# Designing a nanobody against a MIP18 family-like domain

The target is a MIP18 family-like domain-containing protein from Pseudomonadota. Its site is a largely nonpolar helical surface bordered by loops.

Target sequence: MDRGLRDRVEQALTSVIDPETGRDLVAMGLIYGIRTEGGLAEVEMTTTTRGCPLSEMLRLGAEAAVAGVPGVARAEVRLTWDPPWTPERMRPL

Starting nanobody: DVQLVESGGGLVQAGGSLRLSCAASGFTSSPIAEYWGRQAPGKGREWVSFISGKDGTTAYASSVKGRFTISRDNAKNTLYLQMNNLKPEDTALYYCAKMYLANGKVFTSWGQGTQVTVSS

Every structure and every verdict on binding here comes from computation, not measurement. Numbering runs sequentially along each chain, without an antibody scheme.

In the starting model, binder residues A33, Y35, F50 and M99, from all three complementarity-determining regions (CDRs), surround target M57. The binder's I32 and V106 lie farther along the helix, near target A64, while framework residues R45, W47 and W110 meet the loop carrying target P19 and E20. Each round modifies the reference, the best design so far, and is compared with it.

## The helix face and the surrounding CDRs

Round 1 makes the substitution M99R in CDR3, where methionine rests against target M57. The variant underperforms in silico by a wide margin and cannot be placed reliably on the target. A charged group is probably costly to bury against this nonpolar surface.

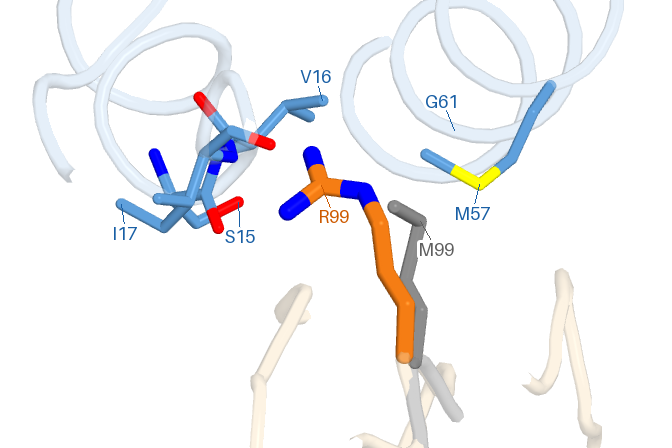
M99R, overlaid on the earlier pose, with the old side chain gray, the new one orange and target S15, V16, I17, M57 and G61 blue. Here and below, any dashes link polar atoms that lie close in one sampled model; the description keeps to bonds found in a majority of the models.

Round 2 tests K105R at a CDR3 position with no persistent target contact. Predicted binding is essentially unchanged, and the reference stays. Arginine keeps the positive charge and likewise finds no partner.

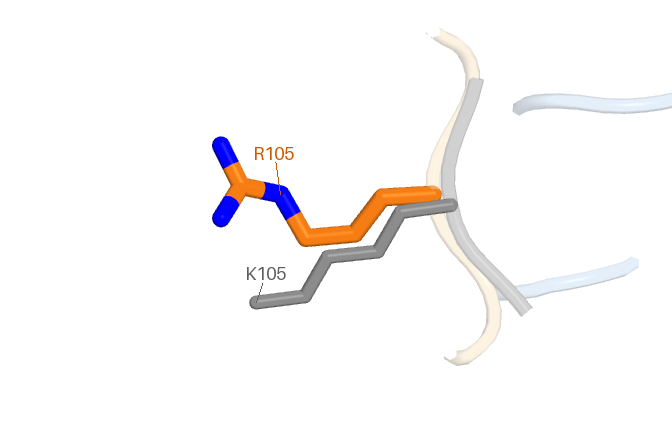
K105R, with no target residue near enough to show.

In round 3, T57Y replaces a CDR2 threonine that does not engage the target. The variant performs about equally in silico and is not kept. Even the larger ring makes no lasting contact.

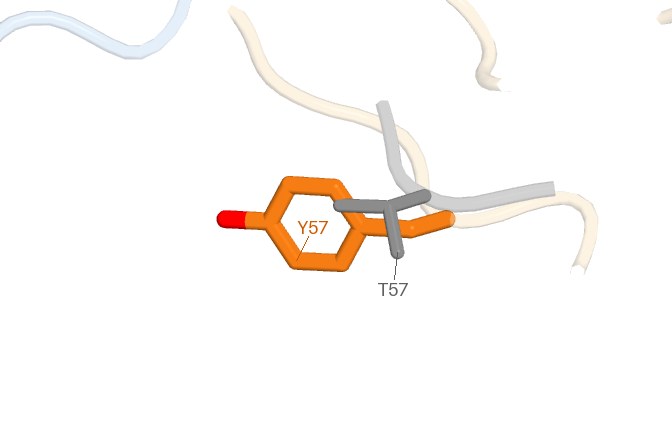
T57Y, with no target residue in range.

Round 4 combines F50D+M99T+G104T. Binder F50 and M99 both touch target M57, while binder G104 grazes target G68. The modelled interaction gets much weaker, and no dependable pose emerges. Polar replacements around the target methionine are a plausible cause, but the three effects cannot be separated.

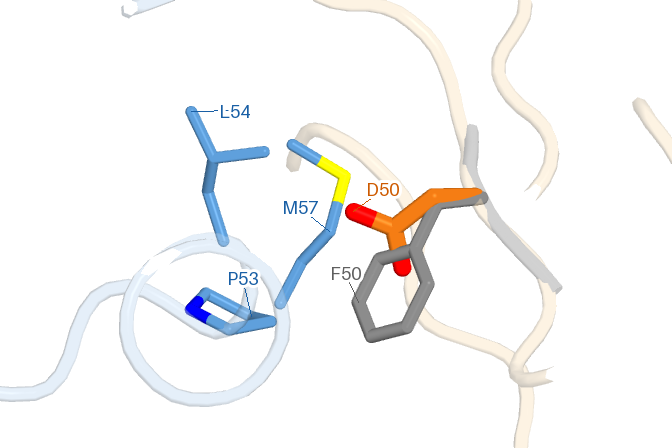
F50D, overlaid on the earlier pose, with target P53, L54 and M57.

Round 5 introduces F107E in CDR3, where phenylalanine has no regular target partner. The modelled interaction holds about level, so the reference stands. Glutamate also stays out of contact, but other positions shift: binder K54 gains a salt bridge to target E63, for example, while binder A33 leaves target M57. Such gains and losses may cancel.

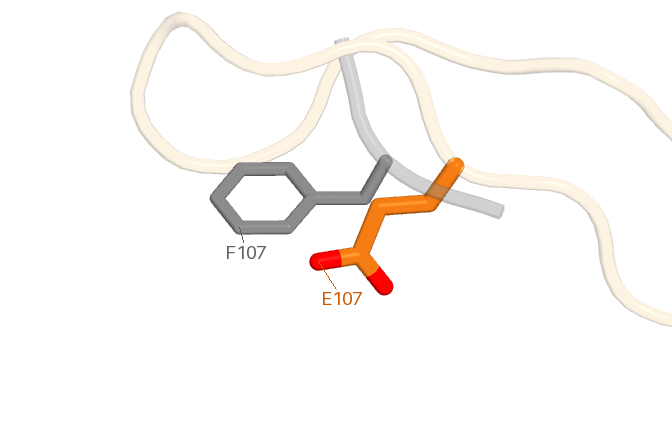
F107E, with no target residue close enough to draw.

Round 6 applies I32A to a CDR1 side chain lying against target L60 and A64. This is predicted to weaken binding greatly, and the pose becomes uncertain. Alanine is probably too short to cover the nonpolar patch that isoleucine reaches.

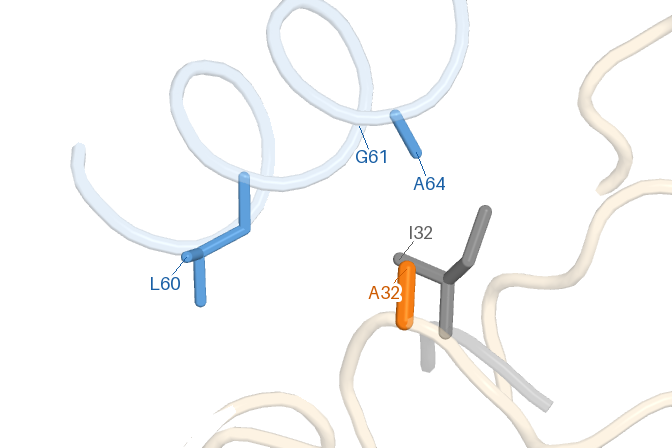
I32A beside target L60, G61 and A64.

## CDR2 and the interface periphery

Round 7 joins T57Y+A102R+K105R, all at positions without sustained target contact. The combination outperforms the starting design in silico and becomes the reference. None of the new side chains engages the target, and binder A59 loses touch with target P53, so contacts do not explain the gain. T57Y and K105R are each neutral alone, but A102R is never isolated, and a joint effect remains possible.

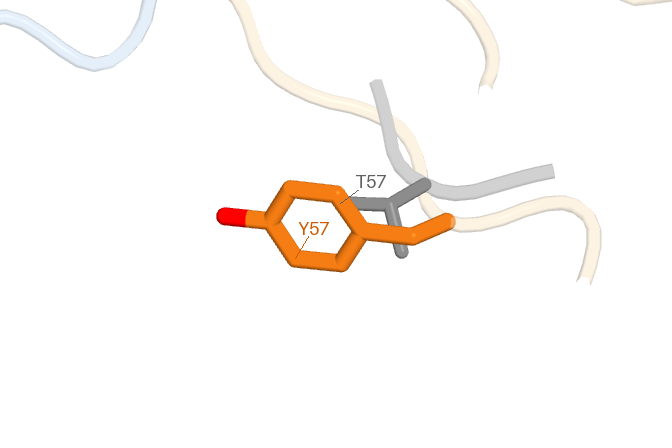
T57Y, with no target residue within drawing distance.

Round 8 tests D55N on a CDR2 aspartate with no stable target contact. The modelled interaction gets weaker, and aspartate stays. Asparagine makes no contact either, leaving the loss without a direct structural explanation.

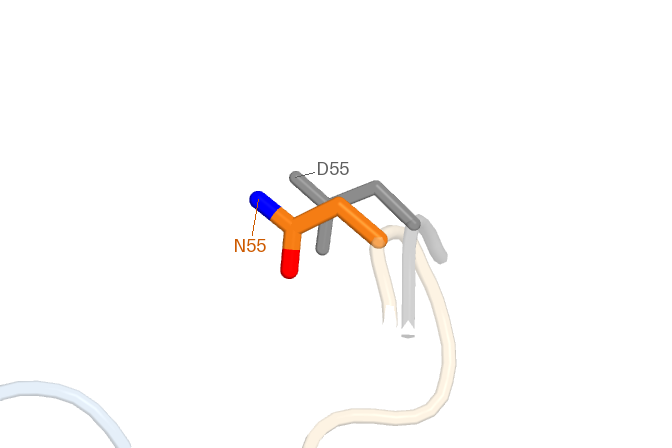
D55N, with no target residue nearby to show.

In round 9, G53D changes another CDR2 residue without a target partner. The variant underperforms in silico and is dropped. Aspartate finds no partner, although binder V106 picks up target V16. The loop may need glycine's flexibility or small size.

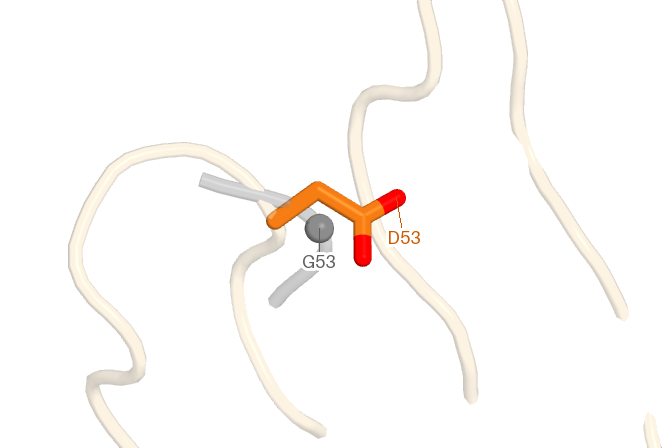
G53D, with no target residue in range.

Round 10 makes F50R, replacing the ring that leans on target M57. Predicted binding weakens sharply, with no trustworthy pose. A long, charged side chain probably fits poorly beside the target methionine.

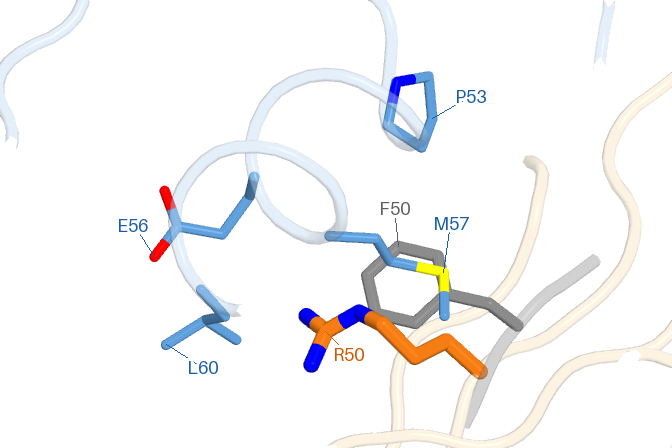
F50R with target P53, E56, M57 and L60.

## Around target P19, M57 and G68

Round 11 tries Y35M in CDR1, where tyrosine spans target P19 and M57. The substitution is predicted to weaken binding. Methionine keeps target M57 but loses P19, and despite new packing elsewhere, a backbone hydrogen bond from binder W47 to target E20 disappears. A flat ring may bridge helix and loop better than a flexible chain.

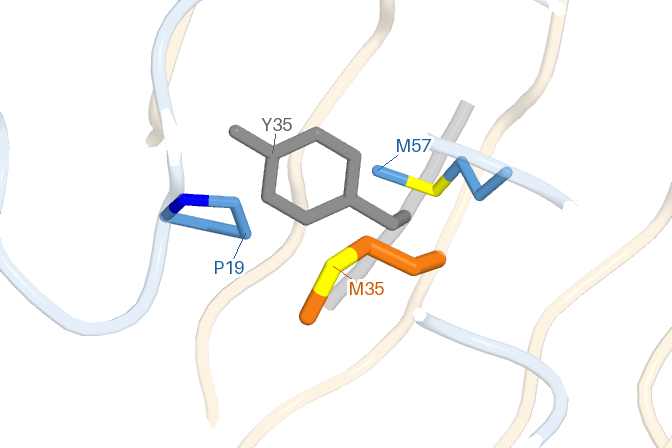
Y35M with target P19 and M57.

Round 12 combines A33Y+F50V+G104H. Binder A33 and F50 contact target M57, and binder G104 brushes target G68. The variant falls far below the reference in silico and has no reliable pose. Crowding by tyrosine or histidine is plausible, though no single substitution can be blamed.

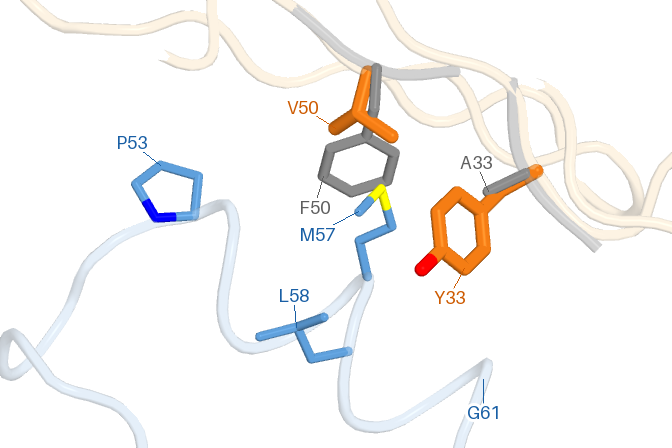
F50V and A33Y, overlaid on the earlier pose, with target P53, M57, L58 and G61.

Round 13 makes Y35W, enlarging the ring that touches target P19 and M57. The modelled interaction gets weaker. Tryptophan retains both partners, but binder I32 loses target A64, binder M99 loses target M57, and binder W47 loses its hydrogen bond. The extra bulk seems to displace neighbouring contacts.

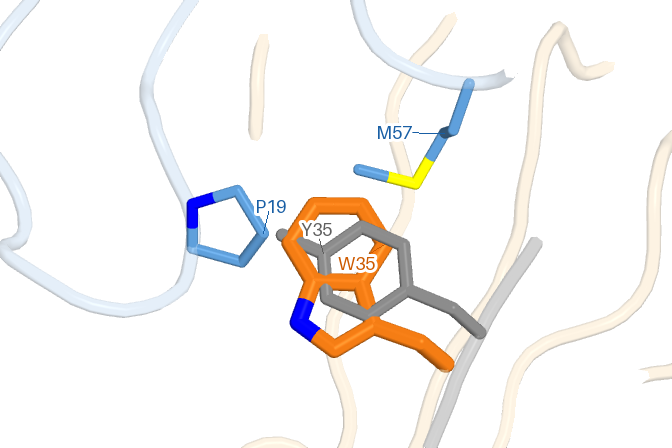
Y35W with target P19 and M57.

Round 14 tests G104Q where CDR3 only skims target G68. The variant underperforms heavily in silico. Yet glutamine hydrogen-bonds to the backbone of target G68 and lies against G68 and P70, and further hydrogen bonds appear elsewhere. The one from binder W47 to target E20 is lost, suggesting that the added contacts come with a less favorable seating of the nanobody.

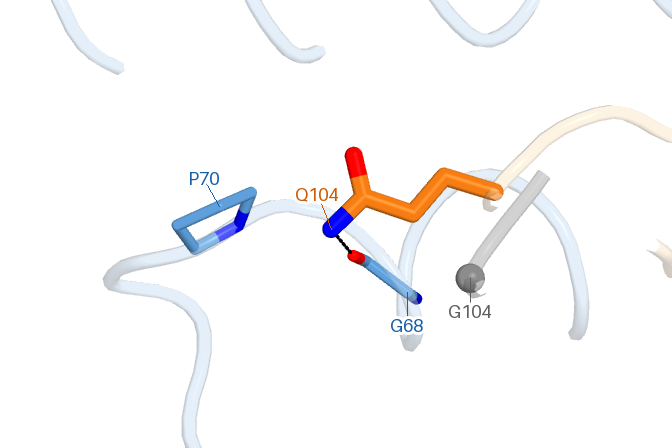
G104Q with target G68 and P70.

In round 15, Y35E puts an acid in place of the ring contacting target P19 and M57. This is predicted to weaken binding severely, so the round 7 design remains the reference. Glutamate touches only target M57, and binder W47 again loses its hydrogen bond. The penalty exceeds that of Y35M, probably because a charge now sits in nonpolar surroundings.

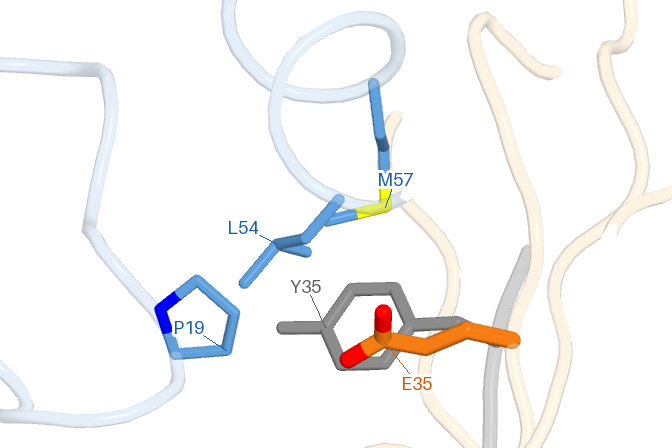
Y35E with target P19, L54 and M57.

## Where CDR1 meets CDR2

Round 16 introduces E34T at a CDR1 position that has no consistent target contact, although both its neighbours do. The modelled interaction gets stronger, and the substitution is carried forward. Threonine also stays off the target, while binder F50 gains contact with target E56. The benefit is presumably indirect, perhaps because β-branched threonine suits the strand supporting those neighbours.

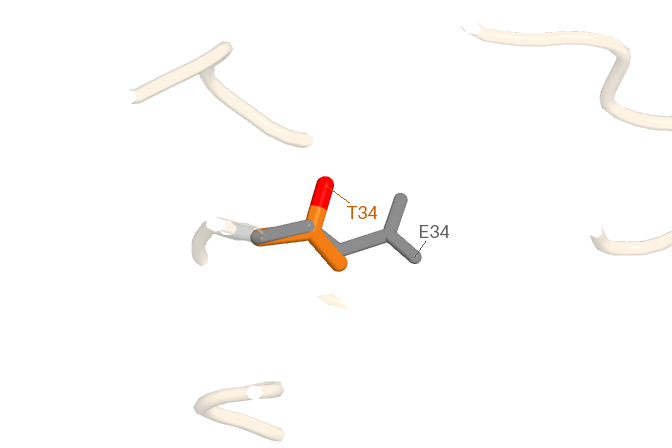
E34T, with no target residue close enough to show.

Round 17 makes F50G, removing a ring that now touches target E56 and M57. The variant outperforms the reference in silico and replaces it. Glycine has only marginal contact with target M57, binder Y35 gains target L54, and binder M99 leaves target M57. Removing bulk may let the surfaces settle differently, without the charge that F50R introduces.

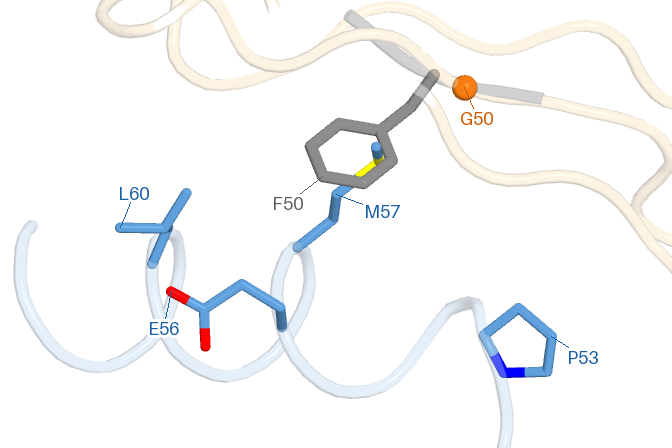
F50G with target P53, E56, M57 and L60.

## The whole interface

The best design carries E34T+F50G+T57Y+A102R+K105R. It far outperforms the starting nanobody in silico, and its interface is predicted with confidence.

Final sequence: DVQLVESGGGLVQAGGSLRLSCAASGFTSSPIATYWGRQAPGKGREWVSGISGKDGYTAYASSVKGRFTISRDNAKNTLYLQMNNLKPEDTALYYCAKMYLRNGRVFTSWGQGTQVTVSS

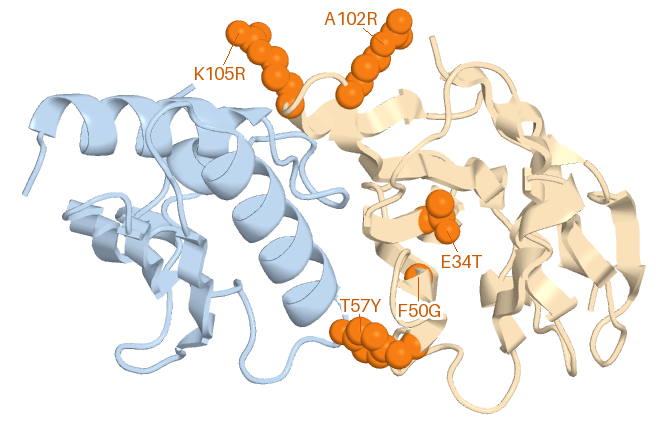
The final complex, with the target pale blue, the binder pale orange and side chains that differ from the start as orange spheres.

The predictions favor nonpolar coverage of the target helix. Binder I32 covers target L60 and A64, where alanine serves much less well. Binder A33 meets target M57, and binder Y35 meets target L54 and M57, with tyrosine preferred over methionine, tryptophan and glutamate. In CDR3, M99 lies on target G61, and V106 on target A64 and A65.

Toward the loops, binder W47 hydrogen-bonds to target E20 and touches target P53 and L54. Binder R45, A59 and W110 meet target E20, P53 and P19 respectively. These positions are never varied, so their importance is inferred from contacts alone.

The models also favor glycine over phenylalanine at binder position 50, at least alongside threonine at 34, and they favor T57Y+A102R+K105R as a set. They support keeping binder G53, D55 and G104. Above all, they disfavor charge at binder positions 35, 50 and 99 around target M57, and added bulk that appears to make local contacts at the expense of the overall fit.